# Antibody swaps against a DUF2922 domain-containing protein

The target is a DUF2922 domain-containing protein from Mesoaciditogaceae.

Target sequence: MKYLNLRWINSQDSSQRALRISDPKDGLTQDEVTAFMQKVVSTNLLQTSKNSMVDTVDSATIVDTTSTELFNLIQ

Starting antibody Fv, with heavy (H:) and light (L:) chains each numbered sequentially: VH: QVQLQESGPGLVKPSETLSLTCTVSGGSISDPRYAWTWIRQSPGKGLEWIGHIFARGKANYNPSLKSRLTISIDTSKTQFSLKLSSVTAADTAIYYCVRESGSGLTAIWGQGTMVTVSS VL: DIQMTQSPSSLSASVGDRVTITCQASQDIDDYLNWYQQKPGKAPKLLIYDASILQTGVPSRFSGSGSGTDFTFTISSLQPEDIATYFCQHNYSAPRAFGGGTKVEIK

The predicted pose of the binder on its target:
Amino acid sequence: MKYLNLRWINSQDSSQRALRISDPKDGLTQDEVTAFMQKVVSTNLLQTSKNSMVDTVDSATIVDTTSTELFNLIQ
Amino acid sequence: QVQLQESGPGLVKPSETLSLTCTVSGGSISDPRYAWTWIRQSPGKGLEWIGHIFARGKANYNPSLKSRLTISIDTSKTQFSLKLSSVTAADTAIYYCVRESGSGLTAIWGQGTMVTVSS
Amino acid sequence: DIQMTQSPSSLSASVGDRVTITCQASQDIDDYLNWYQQKPGKAPKLLIYDASILQTGVPSRFSGSGSGTDFTFTISSLQPEDIATYFCQHNYSAPRAFGGGTKVEIK
């Protein structure tokens, strides 16, 4: 399973907001993701968990998890 | 490859000021997304977050230390520093400098430097 | 200010045992909680962030769960190289805080 973990902060109180996006598009570039995240900052659309406005792009990480199912006893 | 190295005296007398410098090599200290952090560890108290500073000068301090504490950054020397005044034996610890993302997740740790407060 | 209460302070287990460590935050911190491993003589190493996400290169026997105030760290099958002290830490905001640590030993 693959998802994109996007993170912003408020630089005054170091609070943050992480958003998880499932099944990210193949071939996403660092420039495309950075541009989107900076747009979120410039439009004042997102608040941290402490209700501070996000003002800084922190990170973008593709997280890839893998499960191996041996059998499933629950339907 | 970014590396951090703590420097300063290993022995400080009680009531004096502890002064440490972290030298950053293999990268810039001016990226505003990073928090330049001090953490210490003592045998009796474990890990203690001291504070951090951003390249633009905003610092946040542990409230228990704030009255005695200054963290500074010098982008031209690629260094950041810690000054802790009026030290006692309780300030004896290994001091680490750390580069963190502002969220604290991506971290590069220095090796740590032992500071002993003793007469 | 947010305090982290970690338990137990130490434990002893056999190779292959399941090990569980808990942390409680003094307020709701969403899932902004990290788990660190510190081996003797070394700086702490981040294992888990956002309560449950493994850092790159961390073995899958390590896991974390929880949100809000109650968090759990698990080693599914303890290995000899897992002898270390483990710390939780919140990164909900500044100031940060660490838990008191859990020293894990092999019987």
């Amino acid at each position: 399973m693959k998802y994109l973990n996007l993170r912003w902060i408020n630089s005054q109180d170091s609070s943050q907001r992480a958003l998880r996006i499932s099944d990210p598009k193949d071939g996403l570039t660092q420039d495309e993701v950075t541009a989107f995240m900076q747009k979120v900052v410039s439009t004042n659309l997102l608040q941290t968990s402490k209700n501070s406005m996000v003002d800084t792009v922190d990170s973008a990480t593709i997280v890839d998890t893998t499960s191996t199912e041996l059998f499933n006893l629950i339907q | 490859q970014v590396q951090l190295q703590e420097s300063g005296p290993g022995l400080v007398k009680p009531s004096e000021t502890l002064s440490l410098t972290c030298t950053v090599s293999g990268g810039s200290i001016s990226d505003p997304r990073y928090a330049w952090t001090w953490i210490r560890q003592s045998p009796g108290k474990g890990l203690e977050w001291i504070g951090h500073i951003f390249a633009r000068g905003k610092a946040n301090y542990n409230p228990s230390l704030k009255s005695r504490l200054t963290i500074s950054i010098d982008t031209s020397k690629t260094q950041f520093s810690l000054k802790l005044s009026s030290v006692t034996a309780a300030d004896t610890a290994i001091y680490y400098c750390v580069r963190e993302s502002g969220s604290g997740l991506t971290a590069i740790w220095g090796q740590g430097t032992m500071v002993t407060v003793s007469s | 200010d947010i305090q982290m209460t970690q338990s137990p302070s130490s434990l002893s287990a056999s190779v292959g045992d399941r090990v569980t460590i808990t942390c409680q935050a003094s307020q709701d911190i969403d899932d902004y909680l990290n788990w660190y491993q510190q081996k003797p003589g070394k700086a702490p190493k981040l294992l888990i962030y956002d309560a449950s996400i493994l850092q790159t290169g961390v073995p899958s026997r390590f896991s974390g769960s929880g949100s809000g105030t109650d968090f759990t760290f698990t080693i599914s099958s303890l290995q000899p190289e897992d002898i270390a002290t483990y710390f939780c830490q919140h990164n909900y905001s500044a100031p940060r805080a660490f838990g008191g640590g859990t020293k894990v030993e092999i019987k």

All structures and binding effects here are computer predictions, not measurements.

## Trial 1: H:S101H and L:I53Y

Problem: What do aromatic rings do at these positions in CDR-H3 and CDR-L2?

Solution: Predicted affinity is about the same, so the starting design remains the running best. H:His101 packs against target Asp58 and hydrogen-bonds to its backbone, replacing serine's bond to that residue. L:Tyr53 trades isoleucine's contact with target Val63 for Tyr3 and Arg20, while L:Asp50 loses its hydrogen bond to target Asn5. Gains and losses may cancel.

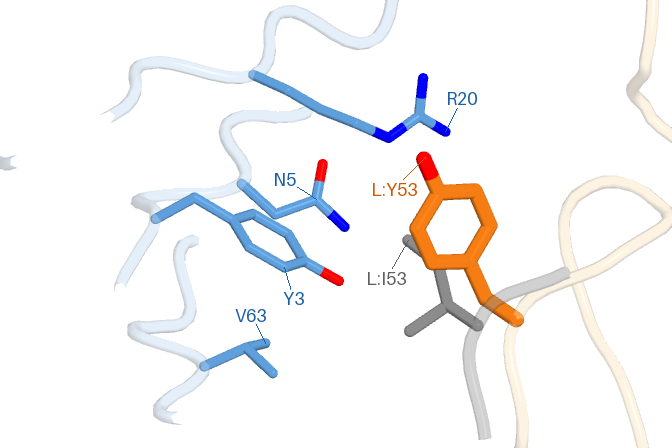
L:I53Y is shown with target Tyr3, Asn5, Arg20 and Val63, with the old side chain gray, the new one orange and target residues blue. Each close-up shows one of several predicted models, with close polar atoms joined by dashes; the text follows the consensus of the predictions, so the two can differ.

## Trial 2: H:H52S and H:S101W

Problem: How does the design fare with a smaller residue in CDR-H2 and a larger one in CDR-H3?

Solution: It is predicted to bind far worse, and the pair is dropped. In the running best, H:His52 hydrogen-bonds to target Ser14 and H:Ser101 to target Asp58. The variant has no reliable docking arrangement. Serine may be too short or tryptophan too bulky, but their effects cannot be separated.

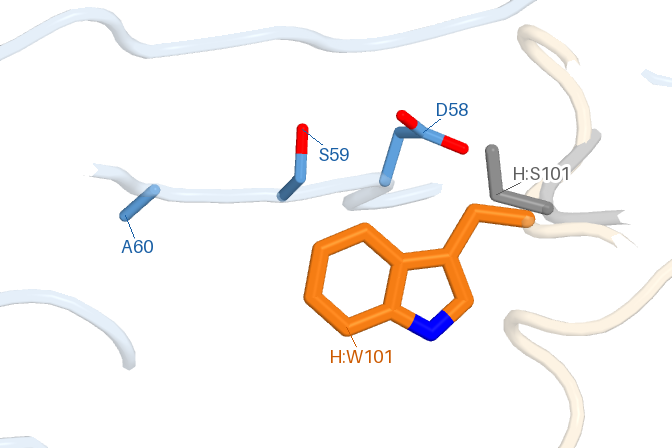
H:S101W is shown with target Asp58, Ser59 and Ala60.

## Trial 3: L:D31E and L:Y92E

Problem: What happens with glutamates in CDR-L1 and CDR-L3?

Solution: Predicted affinity is higher, and both swaps enter the running best. L:Tyr92 packed against target Ser49 and Lys50 and hydrogen-bonded to the Ser49 backbone. L:Glu92 keeps the packing, bonds to Ser49 and adds a salt bridge to Lys50. L:Glu31 grazes target Ala18, where aspartate had no steady contact.

Nearby, L:Asp30 gains a salt bridge to target Arg17, although some heavy-chain contacts are lost. Matching acids to this basic patch plausibly helps, but neither swap can take sole credit.

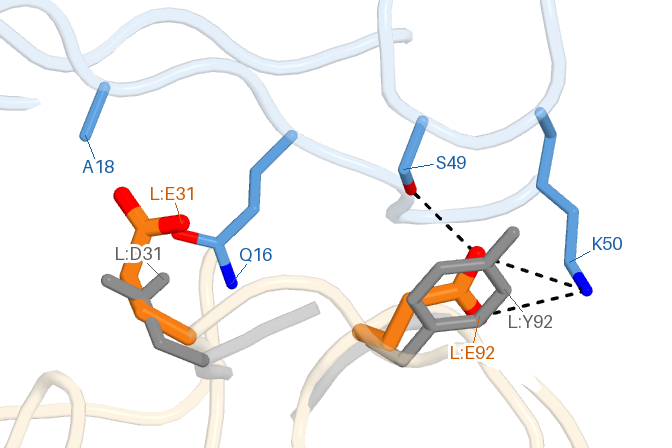
L:Y92E and L:D31E are shown with target Gln16, Ala18, Ser49 and Lys50.

## Trial 4: L:A94M and L:R96Y

Problem: How does CDR-L3 respond to methionine and tyrosine?

Solution: Predicted affinity is far lower, and neither swap is kept. L:Ala94 made a backbone-to-backbone hydrogen bond with target Asp13, and L:Arg96 bonded to the backbone of target Ser14. The variant cannot be placed with confidence. Methionine might crowd the close backbone approach, or tyrosine might fail to replace arginine's flexible hydrogen-bond donor.

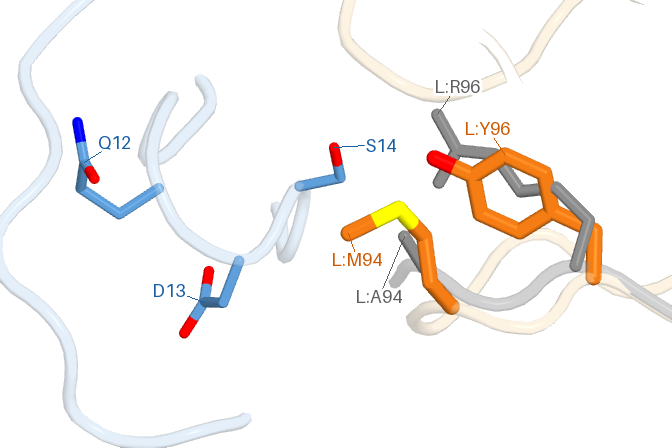
L:A94M and L:R96Y are shown with target Gln12, Asp13 and Ser14.

## Trial 5: L:I53M and L:S93N

Problem: What follows from a flexible chain in CDR-L2 and an amide in CDR-L3?

Solution: The variant is predicted to bind worse, so the running best stands. L:Ile53 packed against target Tyr3 and Val63, whereas methionine only brushes them and Arg20. L:Asn93 keeps serine's contacts with target Ser15 and Lys50. L:Asp50 loses its bond to target Asn5, and L:Glu92 its packing on target Ser49. Looser packing may explain the decline, with either swap responsible.

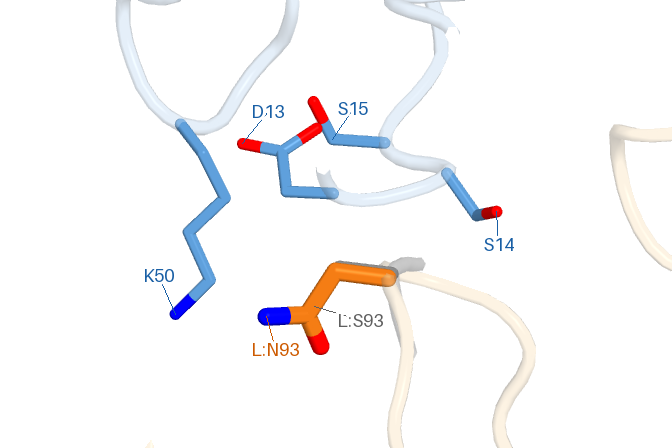
L:S93N is shown with target Asp13, Ser14, Ser15 and Lys50.

## Trial 6: L:S93G

Problem: What does removing this CDR-L3 side chain do?

Solution: It lowers predicted affinity, and serine stays. Packing against target Ser15 and Lys50 fades to glancing contact. Despite some gains elsewhere, L:Glu92 loses its salt bridge to target Lys50, and H:Ser103 loses backbone hydrogen bonds to target Gln16 and Asp58. Serine probably fills a small space and steadies a loop that glycine leaves more flexible.

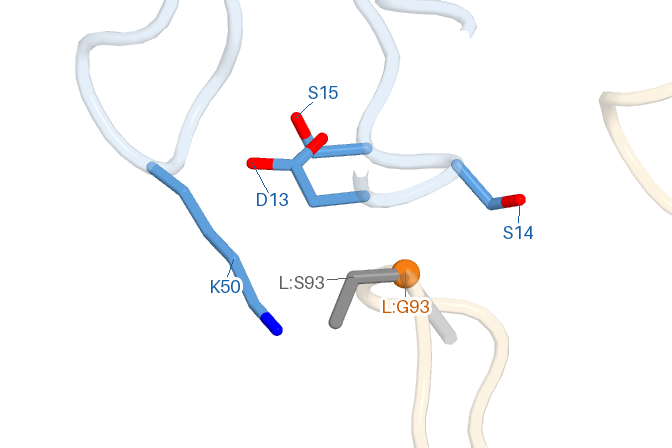
L:S93G is shown with target Asp13, Ser14, Ser15 and Lys50.

## Trial 7: L:S52F

Problem: How does a phenyl ring in CDR-L2 compare with serine?

Solution: This design is predicted to bind better and becomes the running best. L:Ser52 scarcely reached target Arg20, but phenylalanine packs against it, and both L:Glu31 and L:Asp50 gain salt bridges to that arginine. Aromatic rings pair well with arginine's flat, charged end, and this one may hold it where the acids can reach.

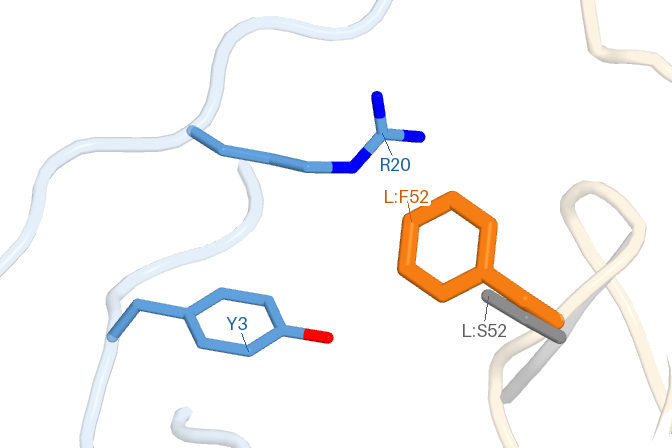
L:S52F is shown with target Tyr3 and Arg20.

## Trial 8: H:F54Y and L:S93Y

Problem: What is the effect of tyrosines in CDR-H2 and CDR-L3?

Solution: Predicted affinity is far lower, and both are discarded. H:Phe54 only skimmed target Ser11 and Ser14, while tyrosine packs on Ile9 and Ser11 and hydrogen-bonds to Ser14. L:Tyr93 still packs on target Ser15 and Lys50, but L:Glu92 loses both its packing and its salt bridge with Lys50. The ring at L:93 may disturb its neighbor, though the pairing leaves the cause uncertain.

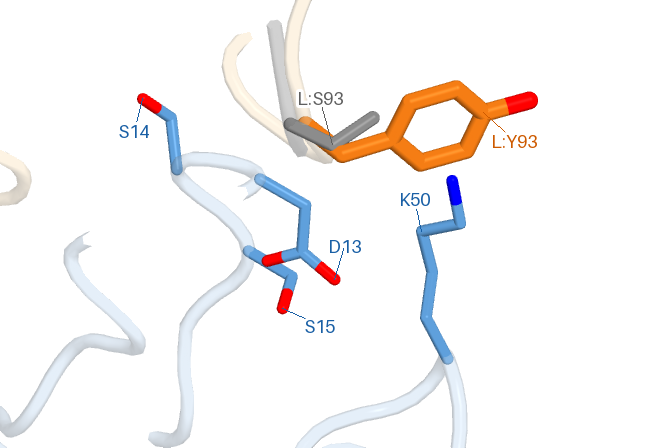
L:S93Y is shown with target Asp13, Ser14, Ser15 and Lys50.

## Trial 9: L:Y32D and L:A94S

Problem: What comes of an acid in CDR-L1 and a hydroxyl in CDR-L3?

Solution: The antibody is predicted to bind far worse, leaving the running best unchanged. L:Tyr32 lay across target Gln16, Arg17 and Ala18 and hydrogen-bonded to the Ala18 backbone, while L:Ala94 paired with the backbone of target Asp13. No dependable complex emerges after the swaps. Aspartate lacks the ring's breadth and reach, a plausible cause, but serine may also contribute.

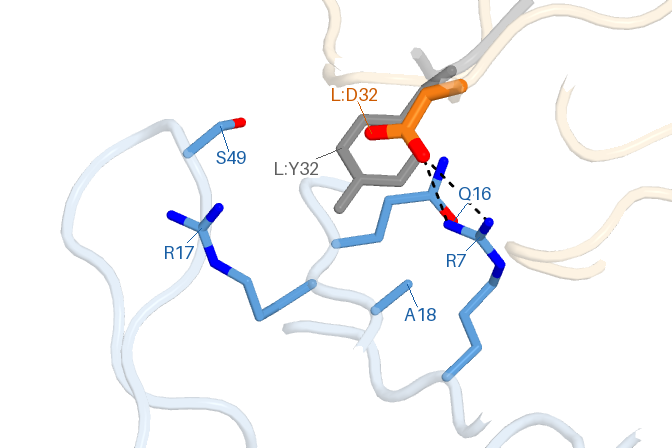
L:Y32D is shown with target Arg7, Gln16, Arg17, Ala18 and Ser49.

## Trial 10: H:S101R and L:E92V

Problem: How does adding a positive charge to CDR-H3 while removing a negative one from CDR-L3 play out?

Solution: Predicted affinity is essentially unchanged, and the pair is not adopted. L:Val92 packs on target Lys50 but gives up glutamate's salt bridge and its contacts with target Ser49. H:Arg101 replaces serine's bond to target Asp58 with packing there and hydrogen bonds to the backbones of target Asp58 and Ile74. One swap may offset the other, or both may matter little.

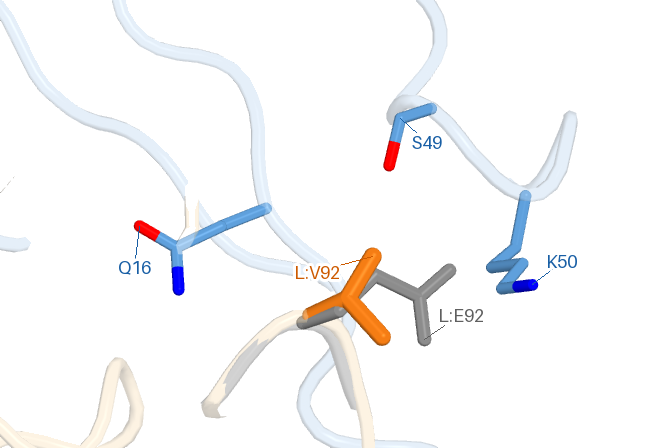
L:E92V is shown with target Gln16, Ser49 and Lys50.

## Trial 11: L:E92K

Problem: What does reversing this CDR-L3 charge do?

Solution: Predicted affinity is far lower, so glutamate stays. L:Glu92 hydrogen-bonded to target Ser49 and formed a salt bridge with Lys50; with lysine, the binding arrangement becomes uncertain. Repulsion from target Lys50 is the likely reason, which would also fit neutral valine being tolerated in trial 10.

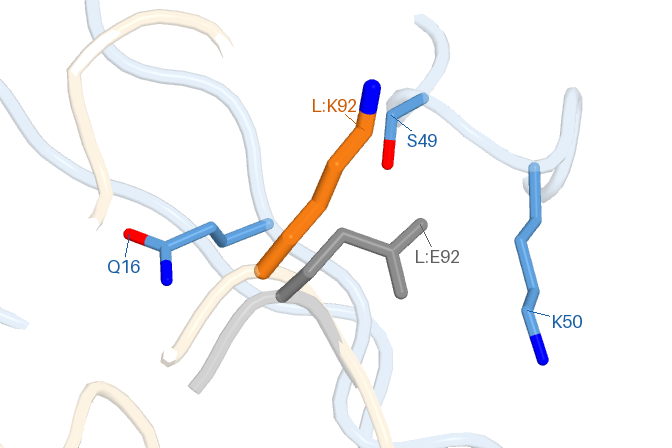
L:E92K is shown with target Gln16, Ser49 and Lys50.

## Trial 12: H:G102S and L:R96G

Problem: What if CDR-H3 gives up a glycine and CDR-L3 acquires one?

Solution: The result is predicted to bind far worse and is set aside. The H:Gly102 backbone hydrogen-bonded to target Asp58, and L:Arg96 to the backbone of target Ser14. The variant yields no trustworthy placement. Serine may hinder a backbone shape that glycine allows, and deleting arginine's side chain could leave a gap; either might suffice.

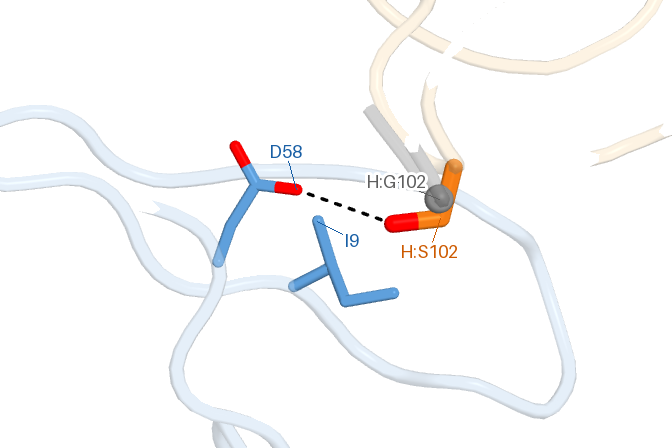
H:G102S is shown with target Ile9 and Asp58.

## Trial 13: L:F52D and L:E92K

Problem: How does an acid in CDR-L2 combine with lysine in CDR-L3?

Solution: Predicted affinity is far lower, and neither is carried forward. L:Asp52 replaces phenylalanine's packing on target Arg20 with a salt bridge, but L:Glu31 and L:Asp50 lose theirs, and L:Asp30 loses its bridge to target Arg17. L:Lys92 packs on target Ser49 and Lys50 without glutamate's polar bonds. Lysine alone was already very costly, so aspartate's share is unclear.

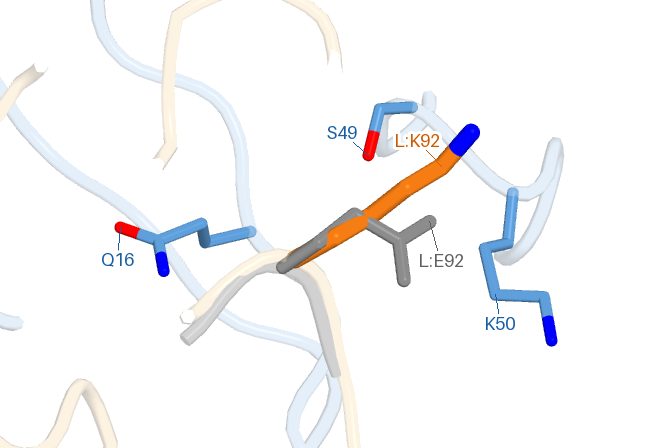
L:E92K is shown with target Gln16, Ser49 and Lys50.

## Trial 14: H:S101G and H:L105N

Problem: What do glycine and asparagine do together in CDR-H3?

Solution: The design is predicted to bind better, and both join the running best. H:Gly101 gives up serine's hydrogen bond and only grazes target Asp58. H:Asn105 loses leucine's packing on target Arg7 and lightly touches Thr61.

H:Arg33 now packs on target Asp58, and H:Phe54 on target Ser11 and Ser14, while H:Ser103 loses a bond to target Asp58 and L:Arg96 its bond to the target Ser14 backbone. The heavy chain may settle differently, but the contacts do not clearly explain the gain.

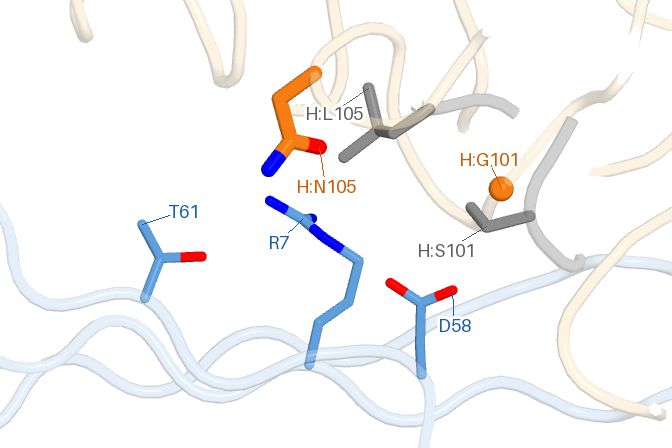
H:S101G and H:L105N are shown with target Arg7, Asp58 and Thr61.

## Trial 15: H:G101N

Problem: How does an amide side chain fare at this CDR-H3 position?

Solution: Predicted affinity is lower, and glycine is retained. Both residues make only faint contact with target Asp58, and L:Asn91 even gains a hydrogen bond to target Gln16. These contacts do not account for the decline; perhaps this version of the loop benefits from glycine's backbone freedom.

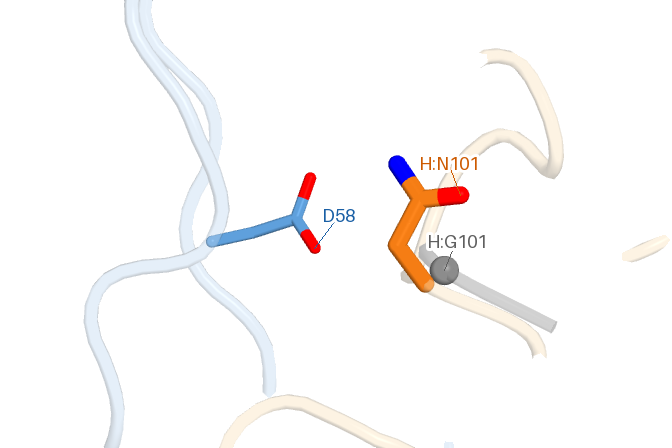
H:G101N is shown with target Asp58.

## Trial 16: L:Y49R

Problem: What does arginine do in the framework just before CDR-L2?

Solution: The variant is predicted to bind far worse, so tyrosine stays. L:Tyr49 sat at the fringe of target Asn5, Arg7, Thr61 and Val63, and with arginine no convincing complex forms. The added charge may repel target Arg7 or compete for neighboring L:Asp50.

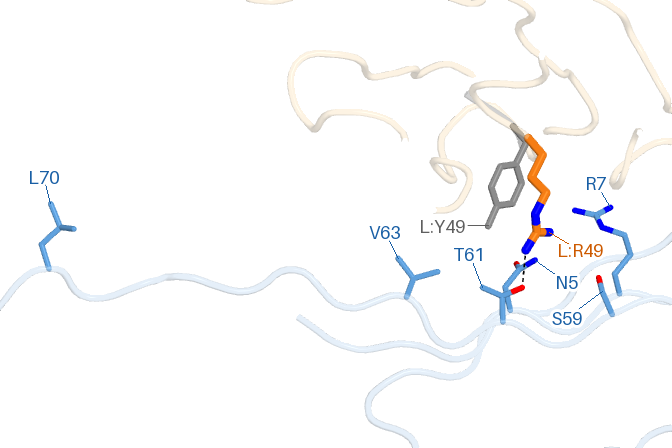
L:Y49R is shown with target Asn5, Arg7, Thr61 and Val63.

## The resulting design

The overall best comes from trial 14 and carries L:D31E, L:Y92E, L:S52F, H:S101G and H:L105N. It is predicted to bind far better than the start, with a confidently modelled interface.

Final sequence: VH: QVQLQESGPGLVKPSETLSLTCTVSGGSISDPRYAWTWIRQSPGKGLEWIGHIFARGKANYNPSLKSRLTISIDTSKTQFSLKLSSVTAADTAIYYCVREGGSGNTAIWGQGTMVTVSS VL: DIQMTQSPSSLSASVGDRVTITCQASQDIDEYLNWYQQKPGKAPKLLIYDAFILQTGVPSRFSGSGSGTDFTFTISSLQPEDIATYFCQHNESAPRAFGGGTKVEIK

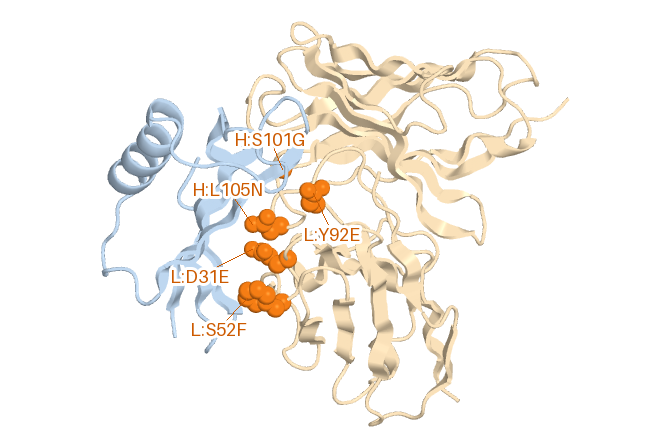
The whole final complex is shown with the target pale blue, the binder pale orange and side chains that differ from the start as orange spheres.

## What this target wants

The predictions favor light-chain acids facing the target's basic residues: L:Asp30 at Arg17, L:Glu31 at Arg20, L:Asp50 at Arg7 and Arg20, and L:Glu92 at Lys50. They also favor an aromatic ring at L:52 against target Arg20 and a small serine at L:93 against target Ser15 and Lys50.

The best design retains L:Tyr32 along the target strand at Gln16 and Ala18, hydrophobic L:Ile53 on target Tyr3 and Val63, and L:Ala94 and L:Arg96 bonding to target Asp13 and Ser14. On the heavy chain, H:Phe54 covers target Ile9, Ser11 and Ser14, while H:Arg33 and the H:Gly102 backbone meet target Asp58. Glycine is preferred to asparagine at H:101 when H:Asn105 is present. Where these retained residues were swapped, it was only in pairs, so their individual importance is less certain.

The predictions disfavor positive charge at L:92 or L:49, loss of the L:93 side chain, and new contacts that come at the expense of the existing salt bridges.